Scientist: The site on this ANTAR domain-containing protein is mostly helical, with leucines and alanines lying among glutamates. How does a 77-residue minibinder cover the greasy patches while accommodating so much negative charge?

The target sequence is MQADQEENDTVDTSLARELATAARSMADQPDLQATLDTICAEAVAAVGADACGMFLRRKGAVQAAALSTPELQAAEQAQIEADEGPCLDTLRLTRTVHVRDLRDERRWPRWSPRMVGLGWLSVLSVPLVERDRTSGTLNLVARAPGGFAEEAVEAAHLFAEHAALALASARAERSLGEAVGARHVIGVAQGILMERYGLDVERSFDALRRHSQQSNTKLRSIADHVIRHRRLPGDDAVG

The starting binder is MKISKEEAEKLEEIFEYLFDRIPRKEYAKVFKIIFRILLLFYKRFKKKGGSSSGNGKFFKKLRRLYRKMVRRYMRKQ

Colleague: We can follow that through changes to the binder's side chains. The structures and binding effects here are all computed, with no experimental measurements behind them.

Scientist: The first mutant is Y66E, in the binder's third helix. The starting design has no reliable docked position, so Y66 has no known partners. Does the change reduce predicted affinity?

Colleague: No, it leaves it about as is. The mutant also lacks a reliable placement, so we learn little about this position. Y66 stays.

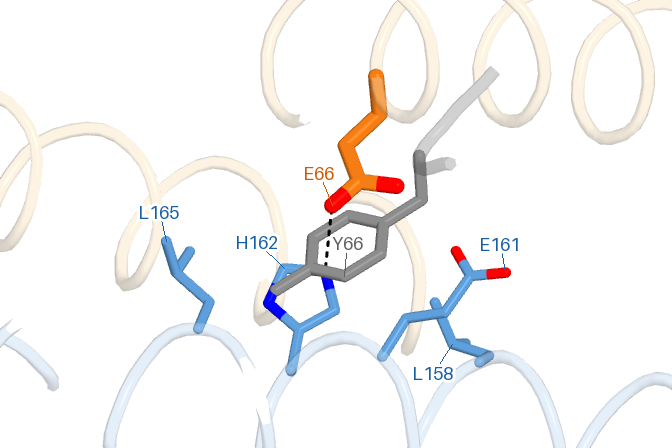
Y66E near target L158, E161, H162 and L165, with the old side chain gray, the new one orange and target residues blue. Dashes in these pictures mark polar contacts in a single prediction; some don't hold up in repeat predictions, and the text doesn't count them.

Scientist: M74, near the end of that helix, likewise has no assignable contacts. For predicted binding, is M74I an upgrade or a downgrade?

Colleague: An upgrade. The binder now settles into a defined position, with I74 against target E130, R131, A164 and A168. A branched, less flexible side chain may fit better between the small alanines and the nonpolar stems of the charged residues. This becomes the working design.

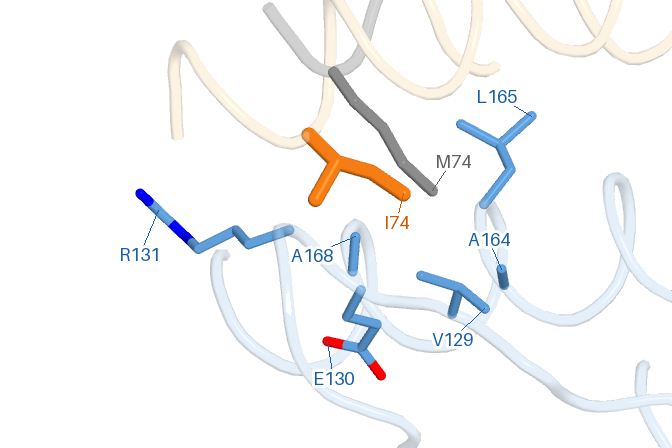
M74I with target V129, E130, R131, A164, L165 and A168.

Scientist: One helical turn earlier, binder V70 rests against target L165. Is the binder improved by V70N?

Colleague: It appears not; predicted binding worsens sharply, and the docking becomes uncertain again. A polar amide beside a leucine would probably lose water without gaining a hydrogen-bond partner. We keep V70.

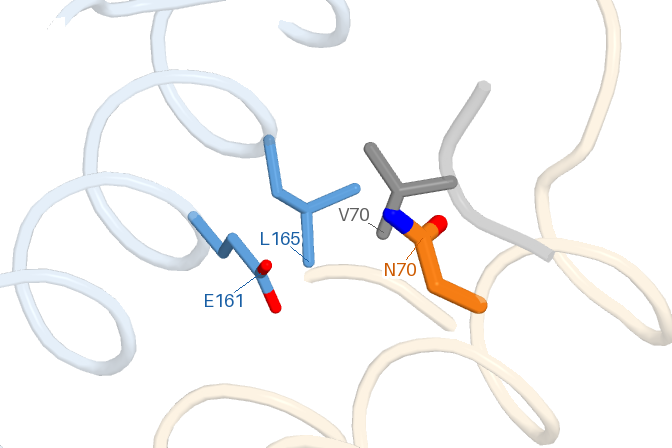
V70N beside target E161 and L165.

Scientist: Binder R67 lies against target E161. Does R67A lower the expected affinity?

Colleague: No, it raises it. Alanine still touches E161, while elsewhere binder K60 gains a salt bridge to target E154 and binder Y42 loses a hydrogen bond to the target's A46 backbone. The arginine had no salt bridge to give up, and a small, helix-favoring residue may let the binder seat better. R67A joins the working design.

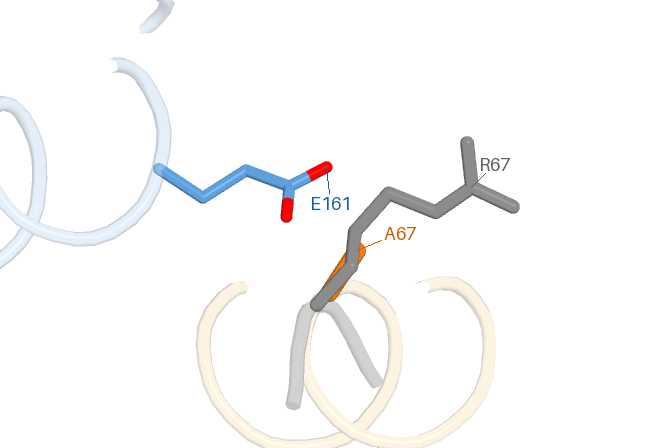
R67A next to target E161.

Scientist: In the second helix, binder K46 hydrogen-bonds to the backbone of target A46. Is K46R an upgrade or a downgrade?

Colleague: Neither; the prediction is a sideways move. Arginine makes no lasting target contact, which suggests that hydrogen bond contributes little. K46 remains.

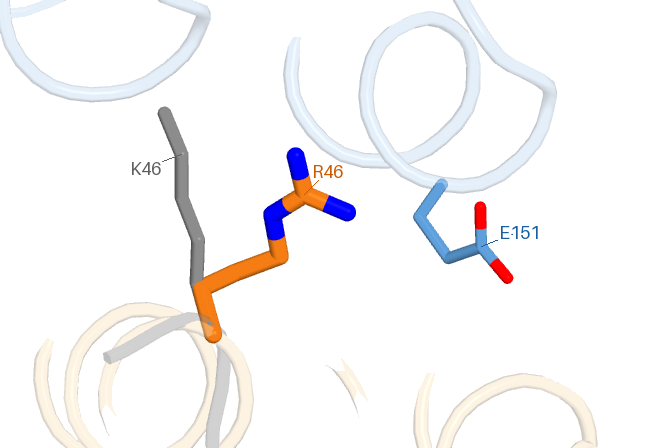
K46R near target E151, with the old binder laid onto the new pose.

Scientist: Now R63S/I74V. Binder R63 forms salt bridges with target E154 and E161 and leans on H157 and L158. I74 meets target E130, R131, A164 and A168. Does the pair improve the binder?

Colleague: It appears not; modelled binding is much worse. S63 only grazes L158, and V74 retains just E130 and A168. Binder R36 picks up target M26, but binder F59 loses target E154 and A155, and K60 loses its salt bridge. Lost charge pairing and lost packing could both matter, and we cannot divide the blame. Neither change is kept.

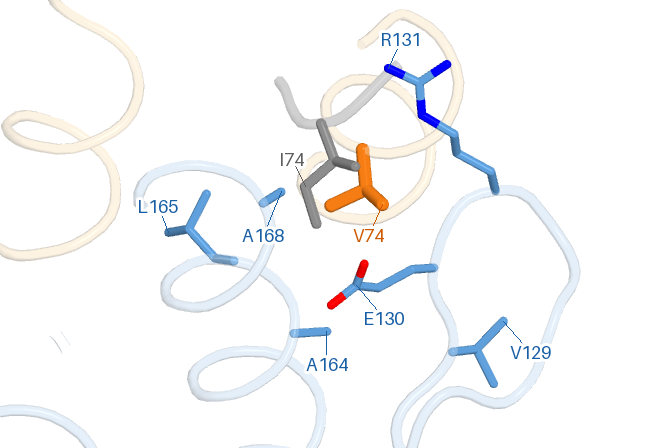
I74V with target V129, E130, R131, A164, L165 and A168.

Scientist: What about F35M/F59Y? Binder F35, in the second helix, sits against target L158, F159 and H162. F59, in the third, covers target E154, A155 and L158. Does this mutant reduce predicted affinity?

Colleague: Yes, it reduces it greatly, and no dependable docking remains. Methionine gives up a flat ring, while tyrosine brings a hydroxyl to a partly nonpolar surface. Either could be responsible, so both phenylalanines stay.

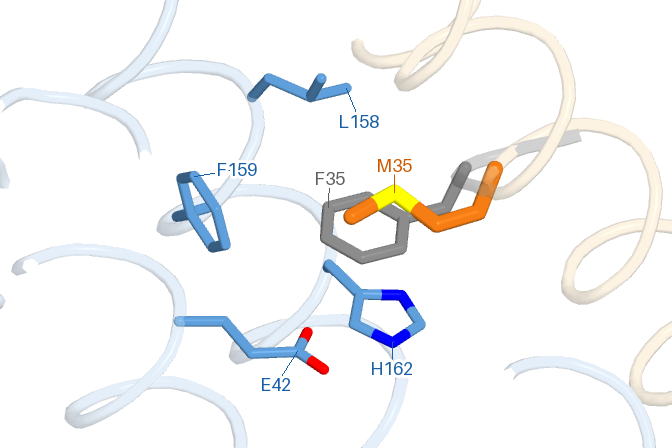
F35M near target E42, L158, F159 and H162, with the variant laid onto the earlier design's pose.

Scientist: Next is A28P/G56F. Binder A28, early in the second helix, just brushes target L165 and S169. G56, early in the third, has no consistent contact. Upgrade or downgrade?

Colleague: A predicted upgrade. P28 brushes the same residues, while F56 lies across target E150, E151 and E154. The salt bridge to E154 passes from binder K60 to R64. The ring plausibly covers the glutamates' nonpolar stems, and proline may stiffen the start of its helix, but neither effect is isolated. Both enter the working design.

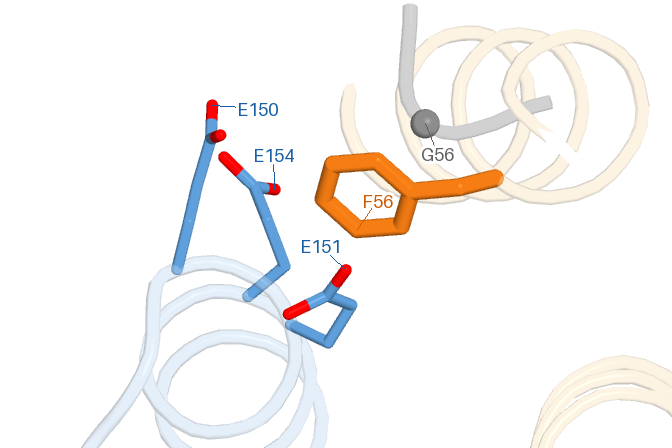
G56F with target E150, E151 and E154.

Scientist: In this new background, binder K46 still bonds to the target's A46 backbone. Is the binder improved by K46R now?

Colleague: It appears not; the prediction hardly changes. This time arginine preserves the hydrogen bond. With similar outcomes whether the bond survives or not, it seems a minor contact. We stay with lysine.

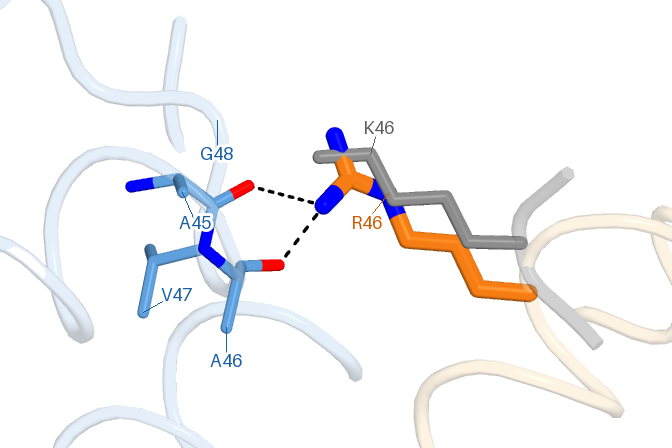
K46R beside target A45, A46, V47 and G48.

Scientist: Consider F31L/Q77M. Binder F31, in the second helix, touches target L165, and the terminal Q77 skims target R131 and A172. Does computed affinity fall?

Colleague: No, it holds about steady. L31 still meets L165. M77 rests on target A168 and A172 and makes a backbone hydrogen bond to R131. Binder L40 gains target L19, and binder Y66 touches and hydrogen-bonds to target H162, while binder I33 loses target M26. The contacts don't explain why these additions bring no benefit. The working design is unchanged.

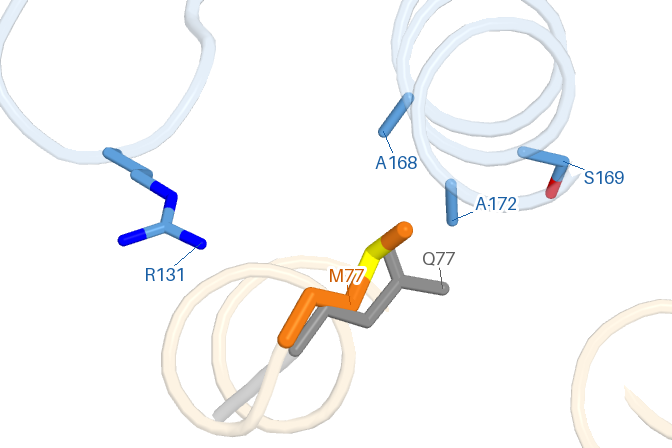
Q77M with target R131, A168, S169 and A172.

Scientist: And K48S/Q77L? Binder K48, in the second helix, has no stable target partner, and Q77 has those glancing contacts. Is that an upgrade or a downgrade?

Colleague: Neither, according to the prediction. S48 also stays clear of the target. L77 behaves like methionine, contacting A168 and A172 with a backbone hydrogen bond to R131. Perhaps a flexible chain end gains little from being pinned down. Neither change is adopted.

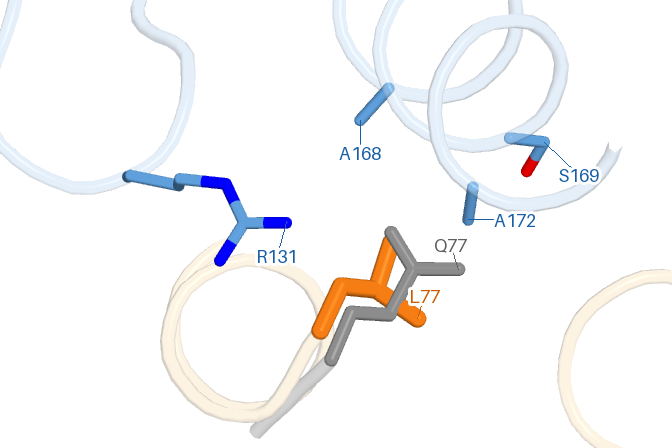
Q77L with target R131, A168, S169 and A172.

Scientist: Back to binder I74, nestled among target E130, R131, A164 and A168. Does I74L improve things?

Colleague: It appears not; expected binding is much the same. Leucine contacts target A164 and L165 instead, and binder V70 registers a contact with L165. One set of packing contacts apparently substitutes for another. I74 stays.

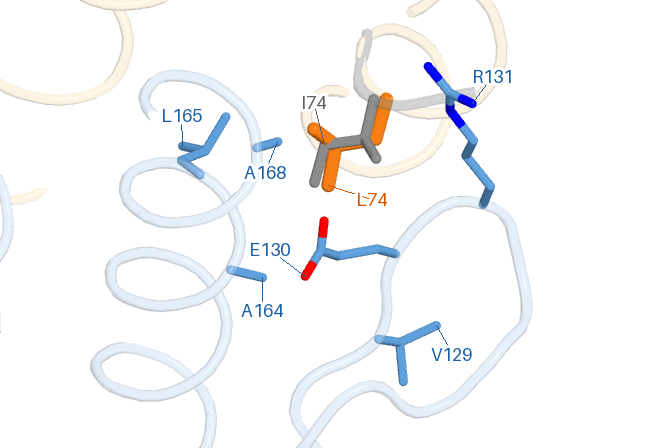
I74L with target V129, E130, R131, A164, L165 and A168.

Scientist: Suppose Q77L comes alone, replacing the glutamine that skims target R131 and A172. Does it weaken predicted binding?

Colleague: No, it leaves it about level. The backbone hydrogen bond to R131 and the contacts with A168 and A172 reappear, and binder V70 touches target L165. This supports the idea that extra contact at the tail is worth little. Q77 is retained.

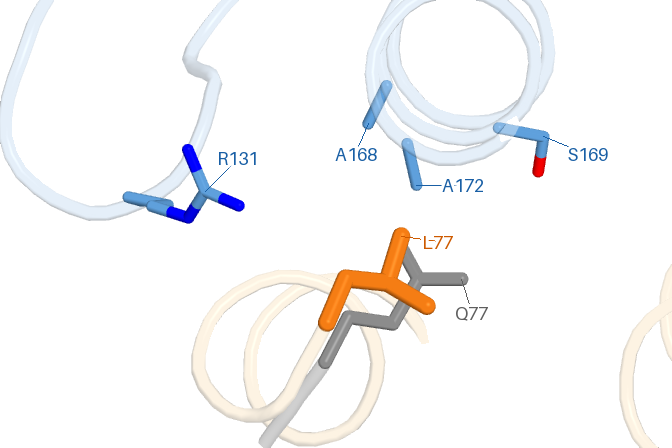
Q77L as a single change, with target R131, A168, S169 and A172.

Scientist: Binder Y73, in the third helix, leans on target L165. Is Y73F an upgrade or a downgrade?

Colleague: Neither; it is computed to be a sideways step. Phenylalanine keeps the L165 contact, so the ring probably does the work and the hydroxyl is dispensable. The working design keeps Y73.

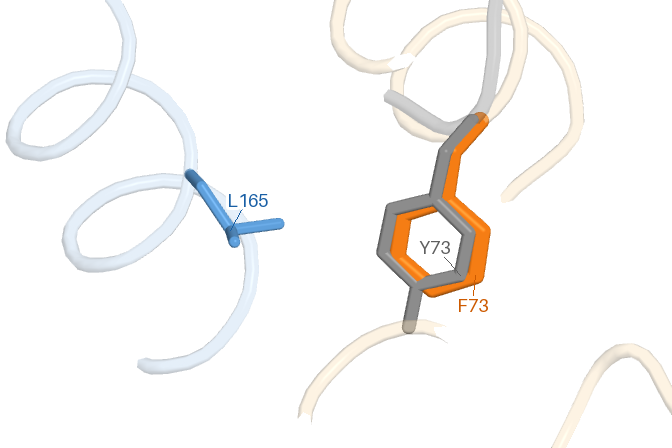
Y73F beside target L165.

Scientist: Then Y42F/Q77L. Binder Y42, in the second helix, lies on target E151 and A155, and Q77 again lightly meets target R131 and A172. Is the binder improved?

Colleague: It appears not; predicted binding barely moves. F42 keeps both partners and adds target A46. L77 touches A168 and makes its backbone hydrogen bond to R131, while binder I33 loses target M26. Since Q77L alone was neutral, this hydroxyl also looks unnecessary. Neither change carries forward.

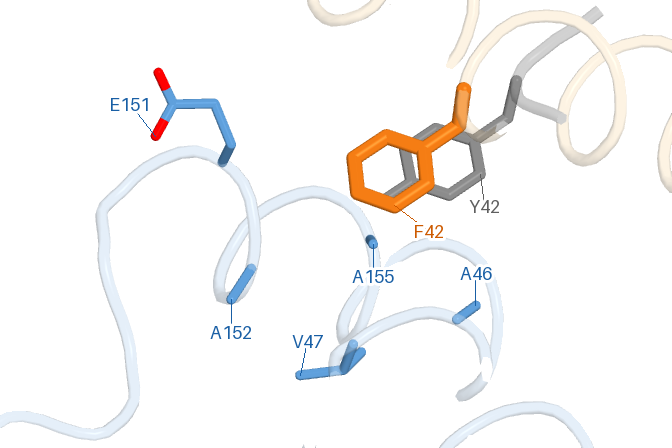
Y42F with target A46, V47, E151, A152 and A155.

Scientist: Y42W puts a larger ring where the binder's tyrosine meets target E151 and A155. Does it reduce modelled affinity?

Colleague: No, it leaves it roughly as is. Tryptophan keeps those contacts and hydrogen-bonds to the target's A46 backbone. The spot seems to accept any of these aromatic rings, so Y42 stays.

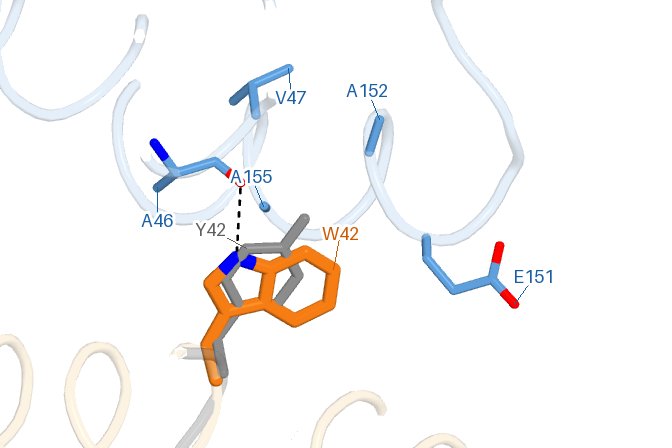
Y42W with target A46, V47, E151, A152 and A155.

Scientist: Which design comes out best overall?

Colleague: The one carrying A28P/G56F/R67A/M74I. It is predicted to bind far better than the start, with a well-defined interface.

Its sequence is MKISKEEAEKLEEIFEYLFDRIPRKEYPKVFKIIFRILLLFYKRFKKKGGSSSGNFKFFKKLRRLYAKMVRRYIRKQ

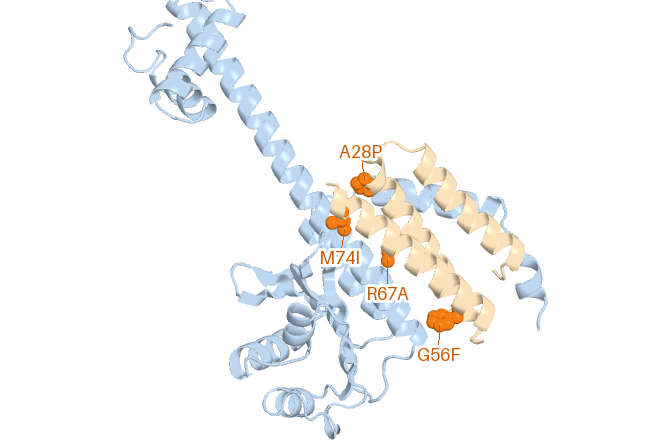
The final complex, with the target pale blue, the binder pale orange and side chains that differ from the start as orange spheres.

Scientist: So what does this target want from a binder?

Colleague: The predictions favor nonpolar coverage of the target helix bearing L158, F159 and L165. Binder F35, L38, L39, F59 and Y66 gather around the first two, while F31 and Y73 meet L165. Binder I33 and I37 extend the coverage to target M26 and L19. Isoleucine or leucine suits binder position 74 beside target A164, an aromatic ring suits 42, and a small residue suits 67. Phenylalanine at 56 is favored, at least together with P28.

Around that core, the models favor positive side chains that actually pair with glutamates: binder R63 with target E154 and E161, R64 with E154, K60 with E150, and R36 with E42. They argue against a polar residue like asparagine at binder position 70, shrinking 63 and 74 together, or replacing F35 and F59 together. Extra contacts at the tail and hydrogen bonds to the target's A46 backbone offer little predicted gain.